# Designing a minibinder against an archaeal plasmid stabilization protein

The target was a plasmid stabilization protein from Archaea.

Target sequence: MGYKVQLHTDVSKYLAKLAKDAPKDAERCRDALRELGRDPFTSRSGVDISPWQGEEFDYRIRVGRHRFGYRVDKDEKTVLVDAGRLK

Starting binder: SDLENFILFFLVMNKDKAAKLAKKVKNPEDGEAAFKELFPEAVKAAESGSISGSITIDEEGGGEFAALAFKAQRENPEQFHKLLKDYVKKNQ

Computed backbone of the complex, before any changes:
């Protein structure tokens, strides 16, 4: 695994609620976020990455109706996932 | 509840091991030993009190999620047992 993927507490709570309300969505989000650990830059099948147009994140990953904003720290080899939202 | 939601996400994070855990936990009281067998590093982290505010997603079992789930299992073994069995049954 190339990068460590760390979740902000808000993202952890978002996923925890999703695991109760829509467990298949939670599984898809889990898989997509784990894929950021392998390559946080390149869109590919099941990994829908776009640049973030603001300053608070570098990118966002979309998983169905869910979106997660994240930053990449290349020096620490870490992906910091700071927000999760419905579209 | 927040605890219920957290337990469910722990199971999502650890789907393969959740199936193994369900096979070892026949009754709620089996949970302690089963956790120690399947998640030894999480038990160690929970007992040391060394659980961070940020949680790392990894392939090995969710680290801090597993430590928190172990604490939840100790505090309410019947609720944990029911959620575990229901989850595994629904997700085969």
């Amino acid at each position: 695994m190339g990068y460590k993927v760390q979740l902000h507490t808000d993202v952890s709570k978002y996923l925890a609620k999703l695991a109760k309300d829509a467990p298949k969505d939670a599984e898809r989000c889990r898989d997509a976020l784990r894929e950021l650990g392998r390559d946080p830059f390149t869109s590919r099948s099941g990994v829908d990455i776009s640049p973030w147009q603001g300053e608070e994140f570098d990118y966002r990953i979309r998983v169905g109706r869910h979106r997660f904003g994240y930053r990449v720290d290349k020096d620490e080899k870490t992906v910091l996932v700071d927000a999760g939202r419905l579209k | 509840s927040d605890l219920e939601n957290f337990i469910l996400f722990f199971l999502v994070m650890n789907k393969d091991k959740a199936a193994k855990l369900a096979k070892k936990v026949k009754n709620p009281e089996d949970g302690e030993a089963a956790f120690k067998e399947l998640f030894p590093e999480a038990v160690k982290a929970a007992e040391s009190g060394s659980i961070s505010g940020s949680i790392t997603i990894d392939e090995e079992g969710g680290g801090e999620f597993a430590a928190l789930a172990f604490k939840a299992q100790r505090e309410n073994p019947e609720q944990f047992h029911k959620l575990l069995k229901d989850y595994v049954k629904k997700n085969q």

All structures and binding changes described here were computed, and none was measured in the laboratory.

## The binder's loop and first helix

The first step was G53K, and the variant's predicted affinity came out about even with that of the parent sequence, the best design up to that point. The binder's Gly53, in a loop, had made a backbone hydrogen bond to the target's Thr9. The lysine variant could not be placed reliably, so contacts could not explain the tie. The replacement was not kept.

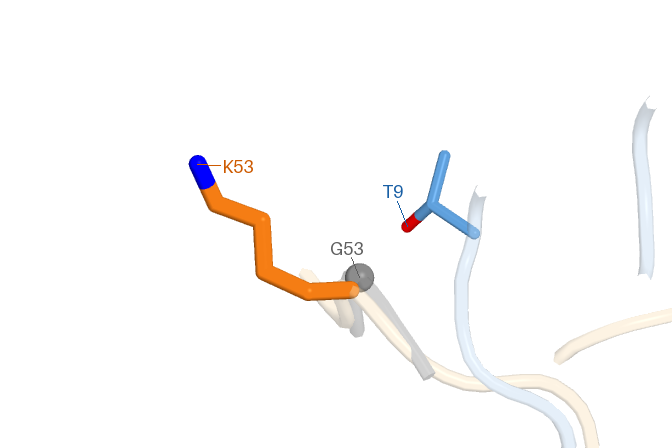
G53K near the target's Thr9, with the old side chain in gray, the new one in orange and target residues in blue. Dashes in these pictures mark polar contacts in a single prediction; the text goes by what most predictions agree on, which may be fewer bonds.

Following F9K, predicted affinity turned out lower. Phe9, on the binder's first helix, had rested against the target's helical residues Leu15 and Ala16. The variant's position was uncertain, but a charged lysine was probably a poor substitute for an aromatic ring on this nonpolar patch. Phe9 stayed.

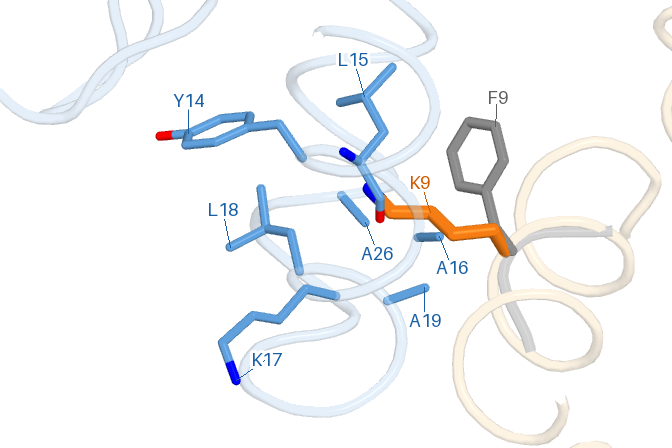
F9K superposed on the parent pose, with target residues including Leu15, Ala16 and Ala19.

With G62N, modelled affinity improved greatly over the parent sequence. Neither glycine nor asparagine at this loop position made lasting contact with the target. Nearby, however, the binder's Thr56 shifted from the target's Lys4 to Val5 and Gln6, and its Ile57 gained a backbone hydrogen bond to the target's Arg34. Asparagine allows fewer backbone conformations than glycine, so it may have steadied the loop against the target's strand. G62N was carried forward.

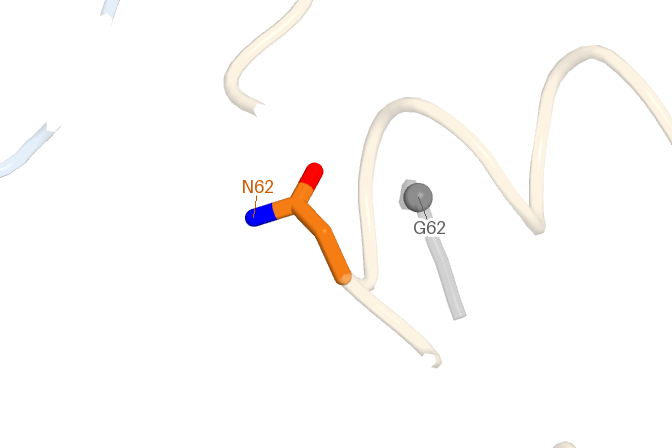
G62N, with no target residue close enough to be drawn.

## The helix facing Ala16

The binder bearing F9Y was predicted to engage the target far less tightly than the parent sequence. Phe9 by now touched the target's Ser12, Leu15 and Ala16, whereas tyrosine kept only the last two. The binder's Glu4 and Leu8 also lost their packing against the target's Lys20 and Ala19, respectively. As with lysine, a polar group seemed ill suited to this site, and the replacement was dropped.

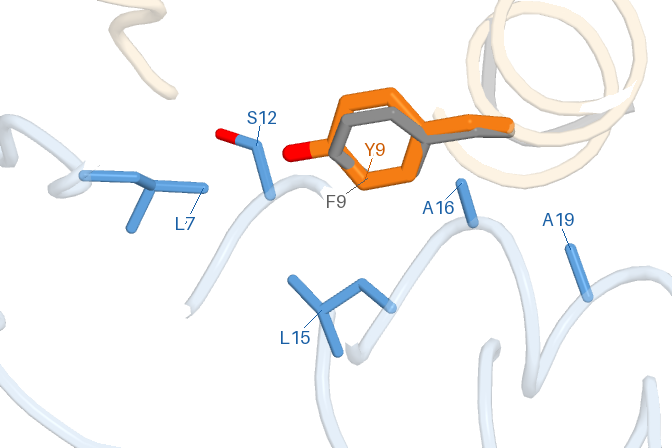
F9Y with the target's Leu7, Ser12, Leu15, Ala16 and Ala19.

Under N5D, computed binding was severely impaired. Asn5, a helical turn from Phe9, had lain against the target's Ala16, and no dependable pose emerged for the variant. Aspartate is almost the same size as asparagine, which suggested that charge or hydrogen bonding made the difference. Asn5 remained.

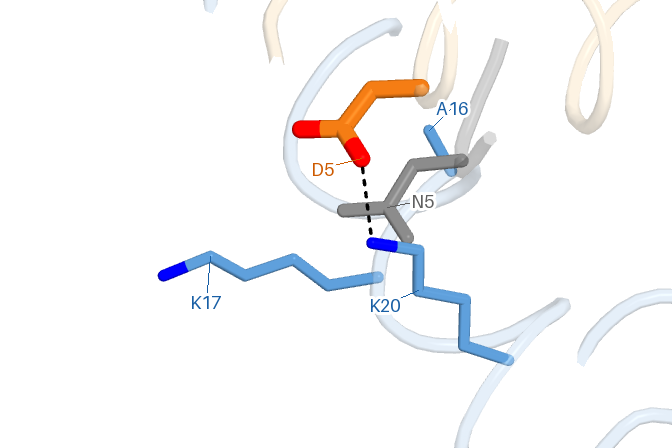
N5D beside the target's Ala16, Lys17 and Lys20.

Judged against the parent sequence, L3A greatly diminished predicted binding and was discarded. Neither residue at this position in the first helix consistently touched the target. Yet the binder's Phe9 lost contact with the target's Ser12, and its Thr56 with Val5 and Gln6. Leucine may have supported the binder's own fold, holding helix and loop in place.

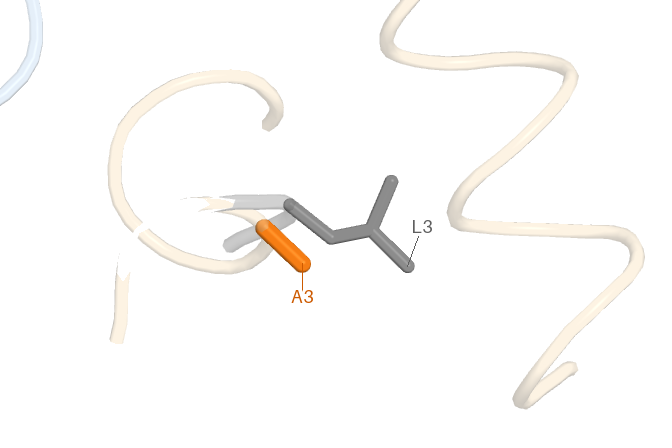
L3A, with no target residue within drawing range.

## Around the target's strand and Ala19

The predicted affinity of the D58I variant came out far behind that of the parent sequence. The binder's loop residue Asp58 had packed against the target's Lys4 and Val5 and hydrogen-bonded to the Val5 backbone. The variant's placement was unresolved, but an isoleucine side chain cannot form that bond, a plausible reason for the loss. Aspartate was retained.

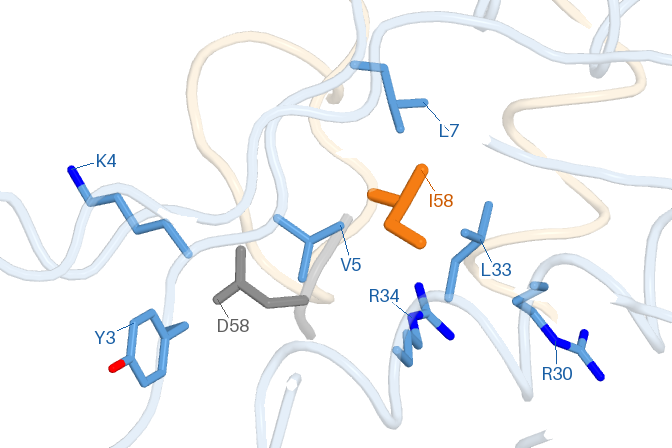
D58I superposed on the parent pose, with target residues including Lys4, Val5 and Arg34.

Following E60S, modelled affinity turned out much lower. Glu60, in the same loop, had only grazed the target's Arg34, and serine made no stable contact. The binder also lost the hydrogen bond from its Asp58 to the target's Val5, and the packing of its Leu8 on Ala19. Glutamate may have helped position the loop through attraction to the arginine, and it stayed.

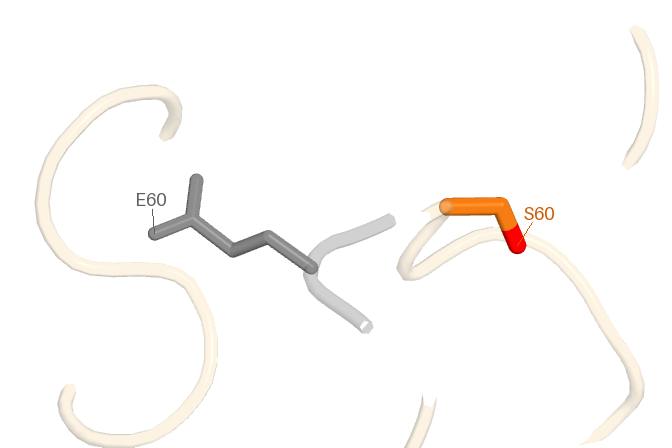
E60S, with the parent binder superposed on the new pose and no target residue near enough to draw.

With L8I, expected affinity fell far below that of the parent sequence. Leu8, on the binder's first helix, had covered the target's Ala19 and Lys20; the variant's arrangement was uncertain. Isoleucine is similarly hydrophobic but branches closer to the backbone, which may have spoiled the fit or weakened the helix. The replacement was set aside.

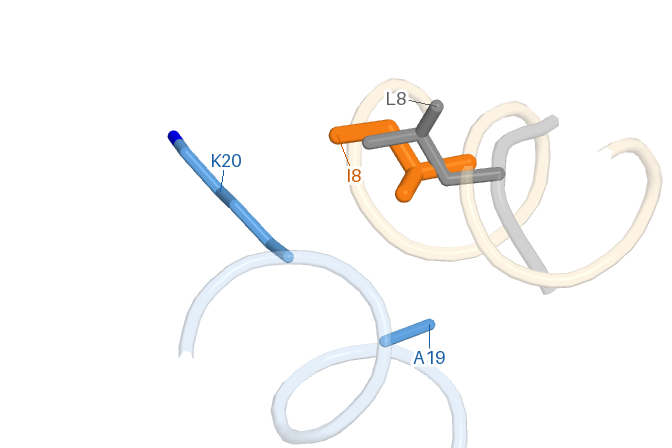
L8I beside the target's Ala19 and Lys20.

The binder bearing I55A was predicted to hold the target far less tightly and was not kept. The loop residue Ile55 had formed a backbone-to-backbone hydrogen bond with Leu7 in the target's strand. Alanine could in principle do the same, yet the variant had no reliable pose. Isoleucine's bulk and preference for an extended backbone may have kept the segment aligned for pairing.

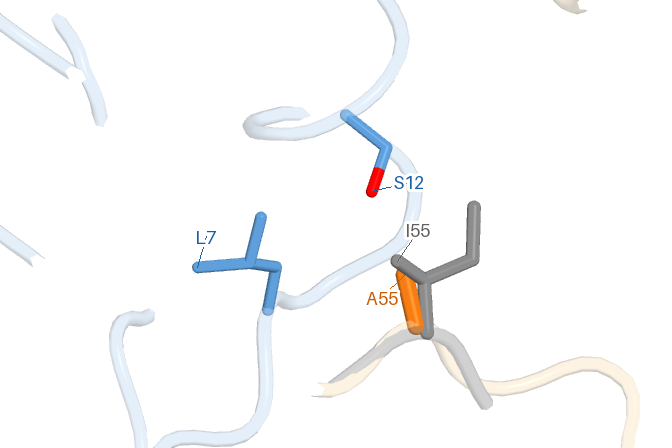
I55A near the target's Leu7 and Ser12.

Under G63P, computed binding improved. Neither glycine nor proline at this position, in the binder's fifth helix and just after the loop, made lasting contact with the target, so contacts did not explain the gain. Proline restricts the backbone and often suits the start of a helix, so it may have stiffened the junction. G63P joined G62N in the parent sequence.

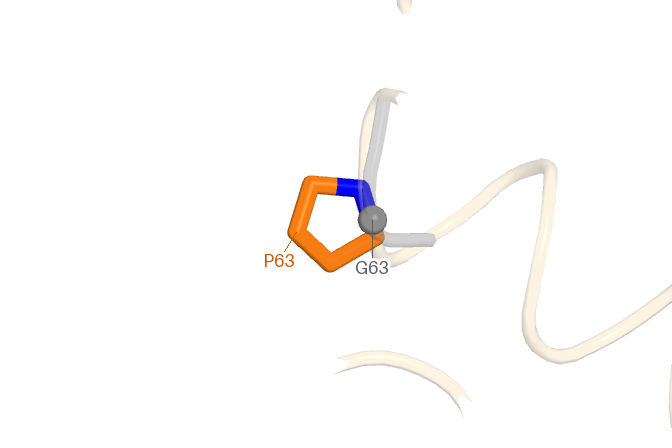
G63P, with no target residue close enough to appear.

## The rim near Lys20 and Arg30

Judged against this updated parent sequence, N5D diminished predicted binding. This time a pose was available: Asn5's packing on the target's Ala16 gave way to a salt bridge from Asp5 to the target's Lys20. The binder's Glu64 also gained a salt bridge to the target's Lys4. However, the binder's Glu4 lost its own bridge to Lys20, and its Leu8 left Ala19. Aspartate appeared to compete for an already paired lysine at the expense of packing, and Asn5 was kept.

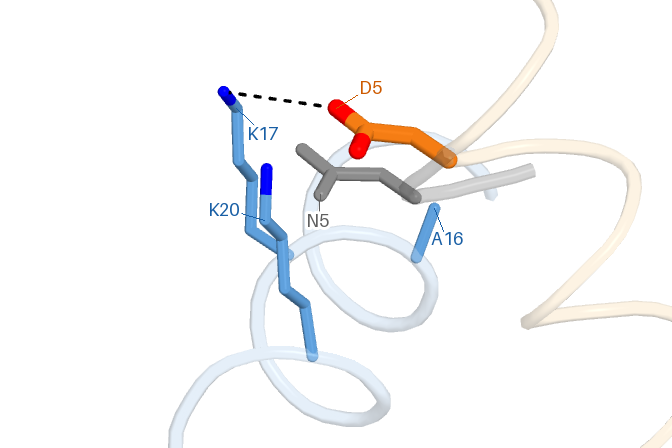
N5D in the G62N+G63P background, with the target's Ala16, Lys17 and Lys20.

The modelled affinity of the K15E variant came out far behind. Lys15, in the binder's second helix, had formed a salt bridge with the target's Glu27 in the starting design, although in the parent sequence it merely brushed the target's Arg30. Repulsion from Glu27 was a possible cause, but the variant's position was too uncertain to confirm it. Lysine stayed.

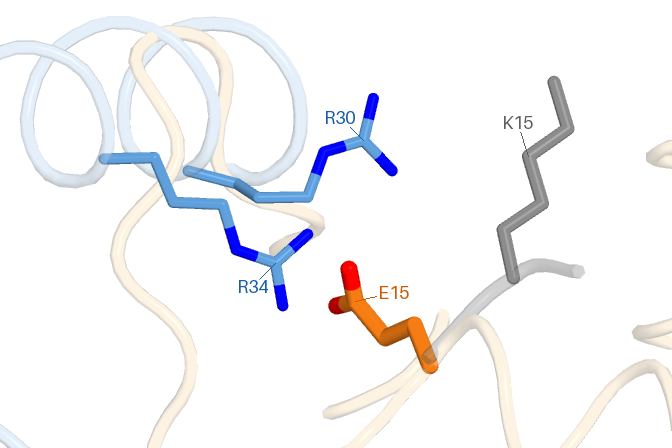
K15E superposed on the parent pose, with the target's Arg30 and Arg34.

Following N5M, predicted affinity turned out much lower, and the replacement was dropped. Asn5 had packed on the target's Ala16, while the methionine variant could not be placed with confidence. Together with the aspartate results, this suggested that the site preferred a compact, neutral, polar side chain.

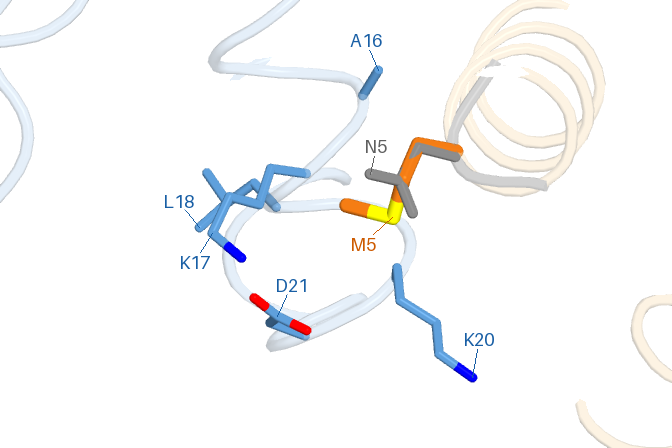
N5M superposed on the parent pose, with target residues including Ala16, Lys17 and Lys20.

## Beside Gln6 and the Leu15–Ala16 patch

With S54P, expected affinity rose above that of the parent sequence. Serine and proline at this loop position both packed on the target's Gln6, so the gain came without a new partner. Proline may have preorganized the backbone just ahead of Ile55, where pairing with the target's strand began. S54P was carried forward.

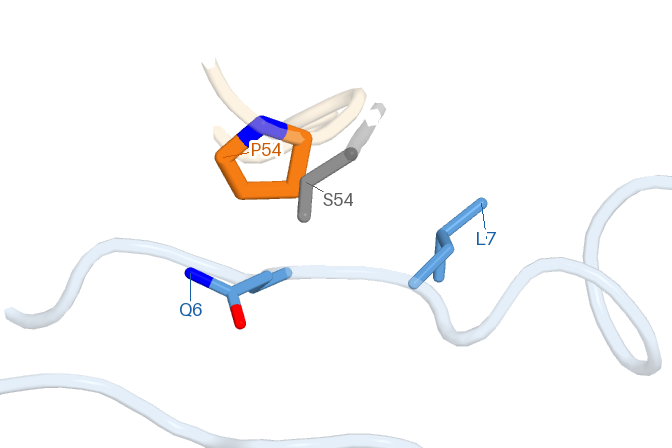
S54P beside the target's Gln6 and Leu7.

The binder bearing F9M was predicted to engage the target far less tightly. Phe9 had spanned the target's Ser12, Leu15 and Ala16, and no trustworthy pose was found with methionine. After lysine and tyrosine, this result suggested that the site needed a rigid ring as well as nonpolar character. Phenylalanine remained.

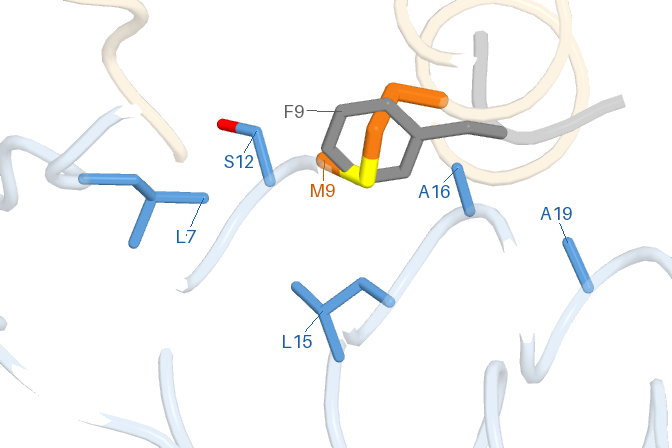
F9M with the target's Leu7, Ser12, Leu15, Ala16 and Ala19.

Under F6V, computed binding was heavily impaired. Phe6, in the binder's first helix, had made only slight contact with the target's Ala16, and valine made none that persisted. Neighboring contacts rearranged: the binder's Phe9 traded the target's Ala16 for Leu7, its Leu8 traded Ala19 for Ala16, and its Val12 picked up Ala19. The large ring may have kept the helix properly seated, and it was retained.

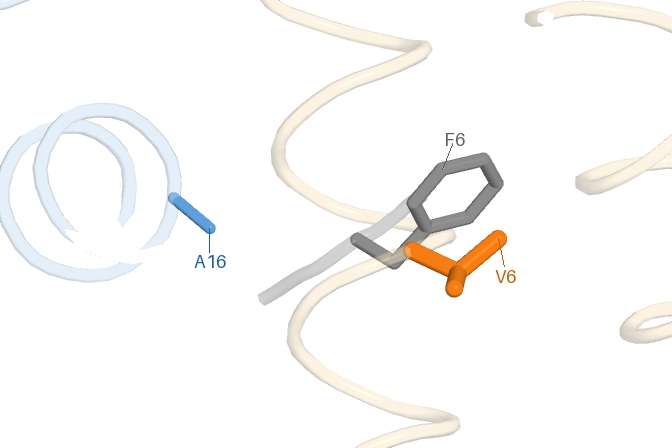
F6V near the target's Ala16.

## The complete interface

The best design was S54P+G62N+G63P, with a confidently modelled interface and predicted binding far better than that of the starting binder.

Final binder: SDLENFILFFLVMNKDKAAKLAKKVKNPEDGEAAFKELFPEAVKAAESGSISGPITIDEEGNPEFAALAFKAQRENPEQFHKLLKDYVKKNQ

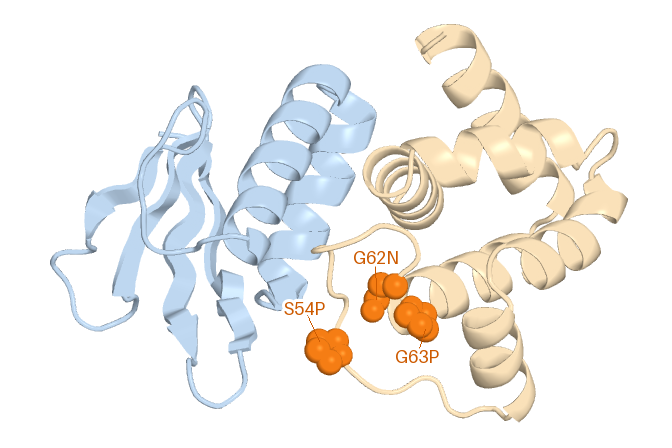
The final complex, with the target in pale blue, the binder in pale orange and the side chains changed by S54P+G62N+G63P as orange spheres.

The predictions favored a binder that gripped this target in two places. On the target's helices, they favored a nonpolar aromatic ring at binder position 9 over Ser12, Leu15 and Ala16, leucine at 8 over Ala19 and Lys20, and a compact neutral amide at 5 against Ala16. The binder's Glu4 paired with the target's Lys20, while its Val12 and Met13 reached Ala26, Glu27, Arg30 and Arg34, though these three binder positions were never varied.

Along the target's strand from Lys4 to Leu7, the predictions favored backbone pairing through the binder's Ile55 and Ile57, with a hydrogen-bond acceptor, aspartate, at 58. Reduced backbone freedom around this segment also appeared helpful, with proline at 54 and 63 and asparagine at 62.

The predictions disfavored polar or flexible substitutes for the binder's Phe9, branching near the backbone at 8, and negative charge at 5 or 15. They also argued against shrinking its Leu3, Phe6, Ile55 or Glu60, whose side chains seemed to support the interface despite little direct contact with the target.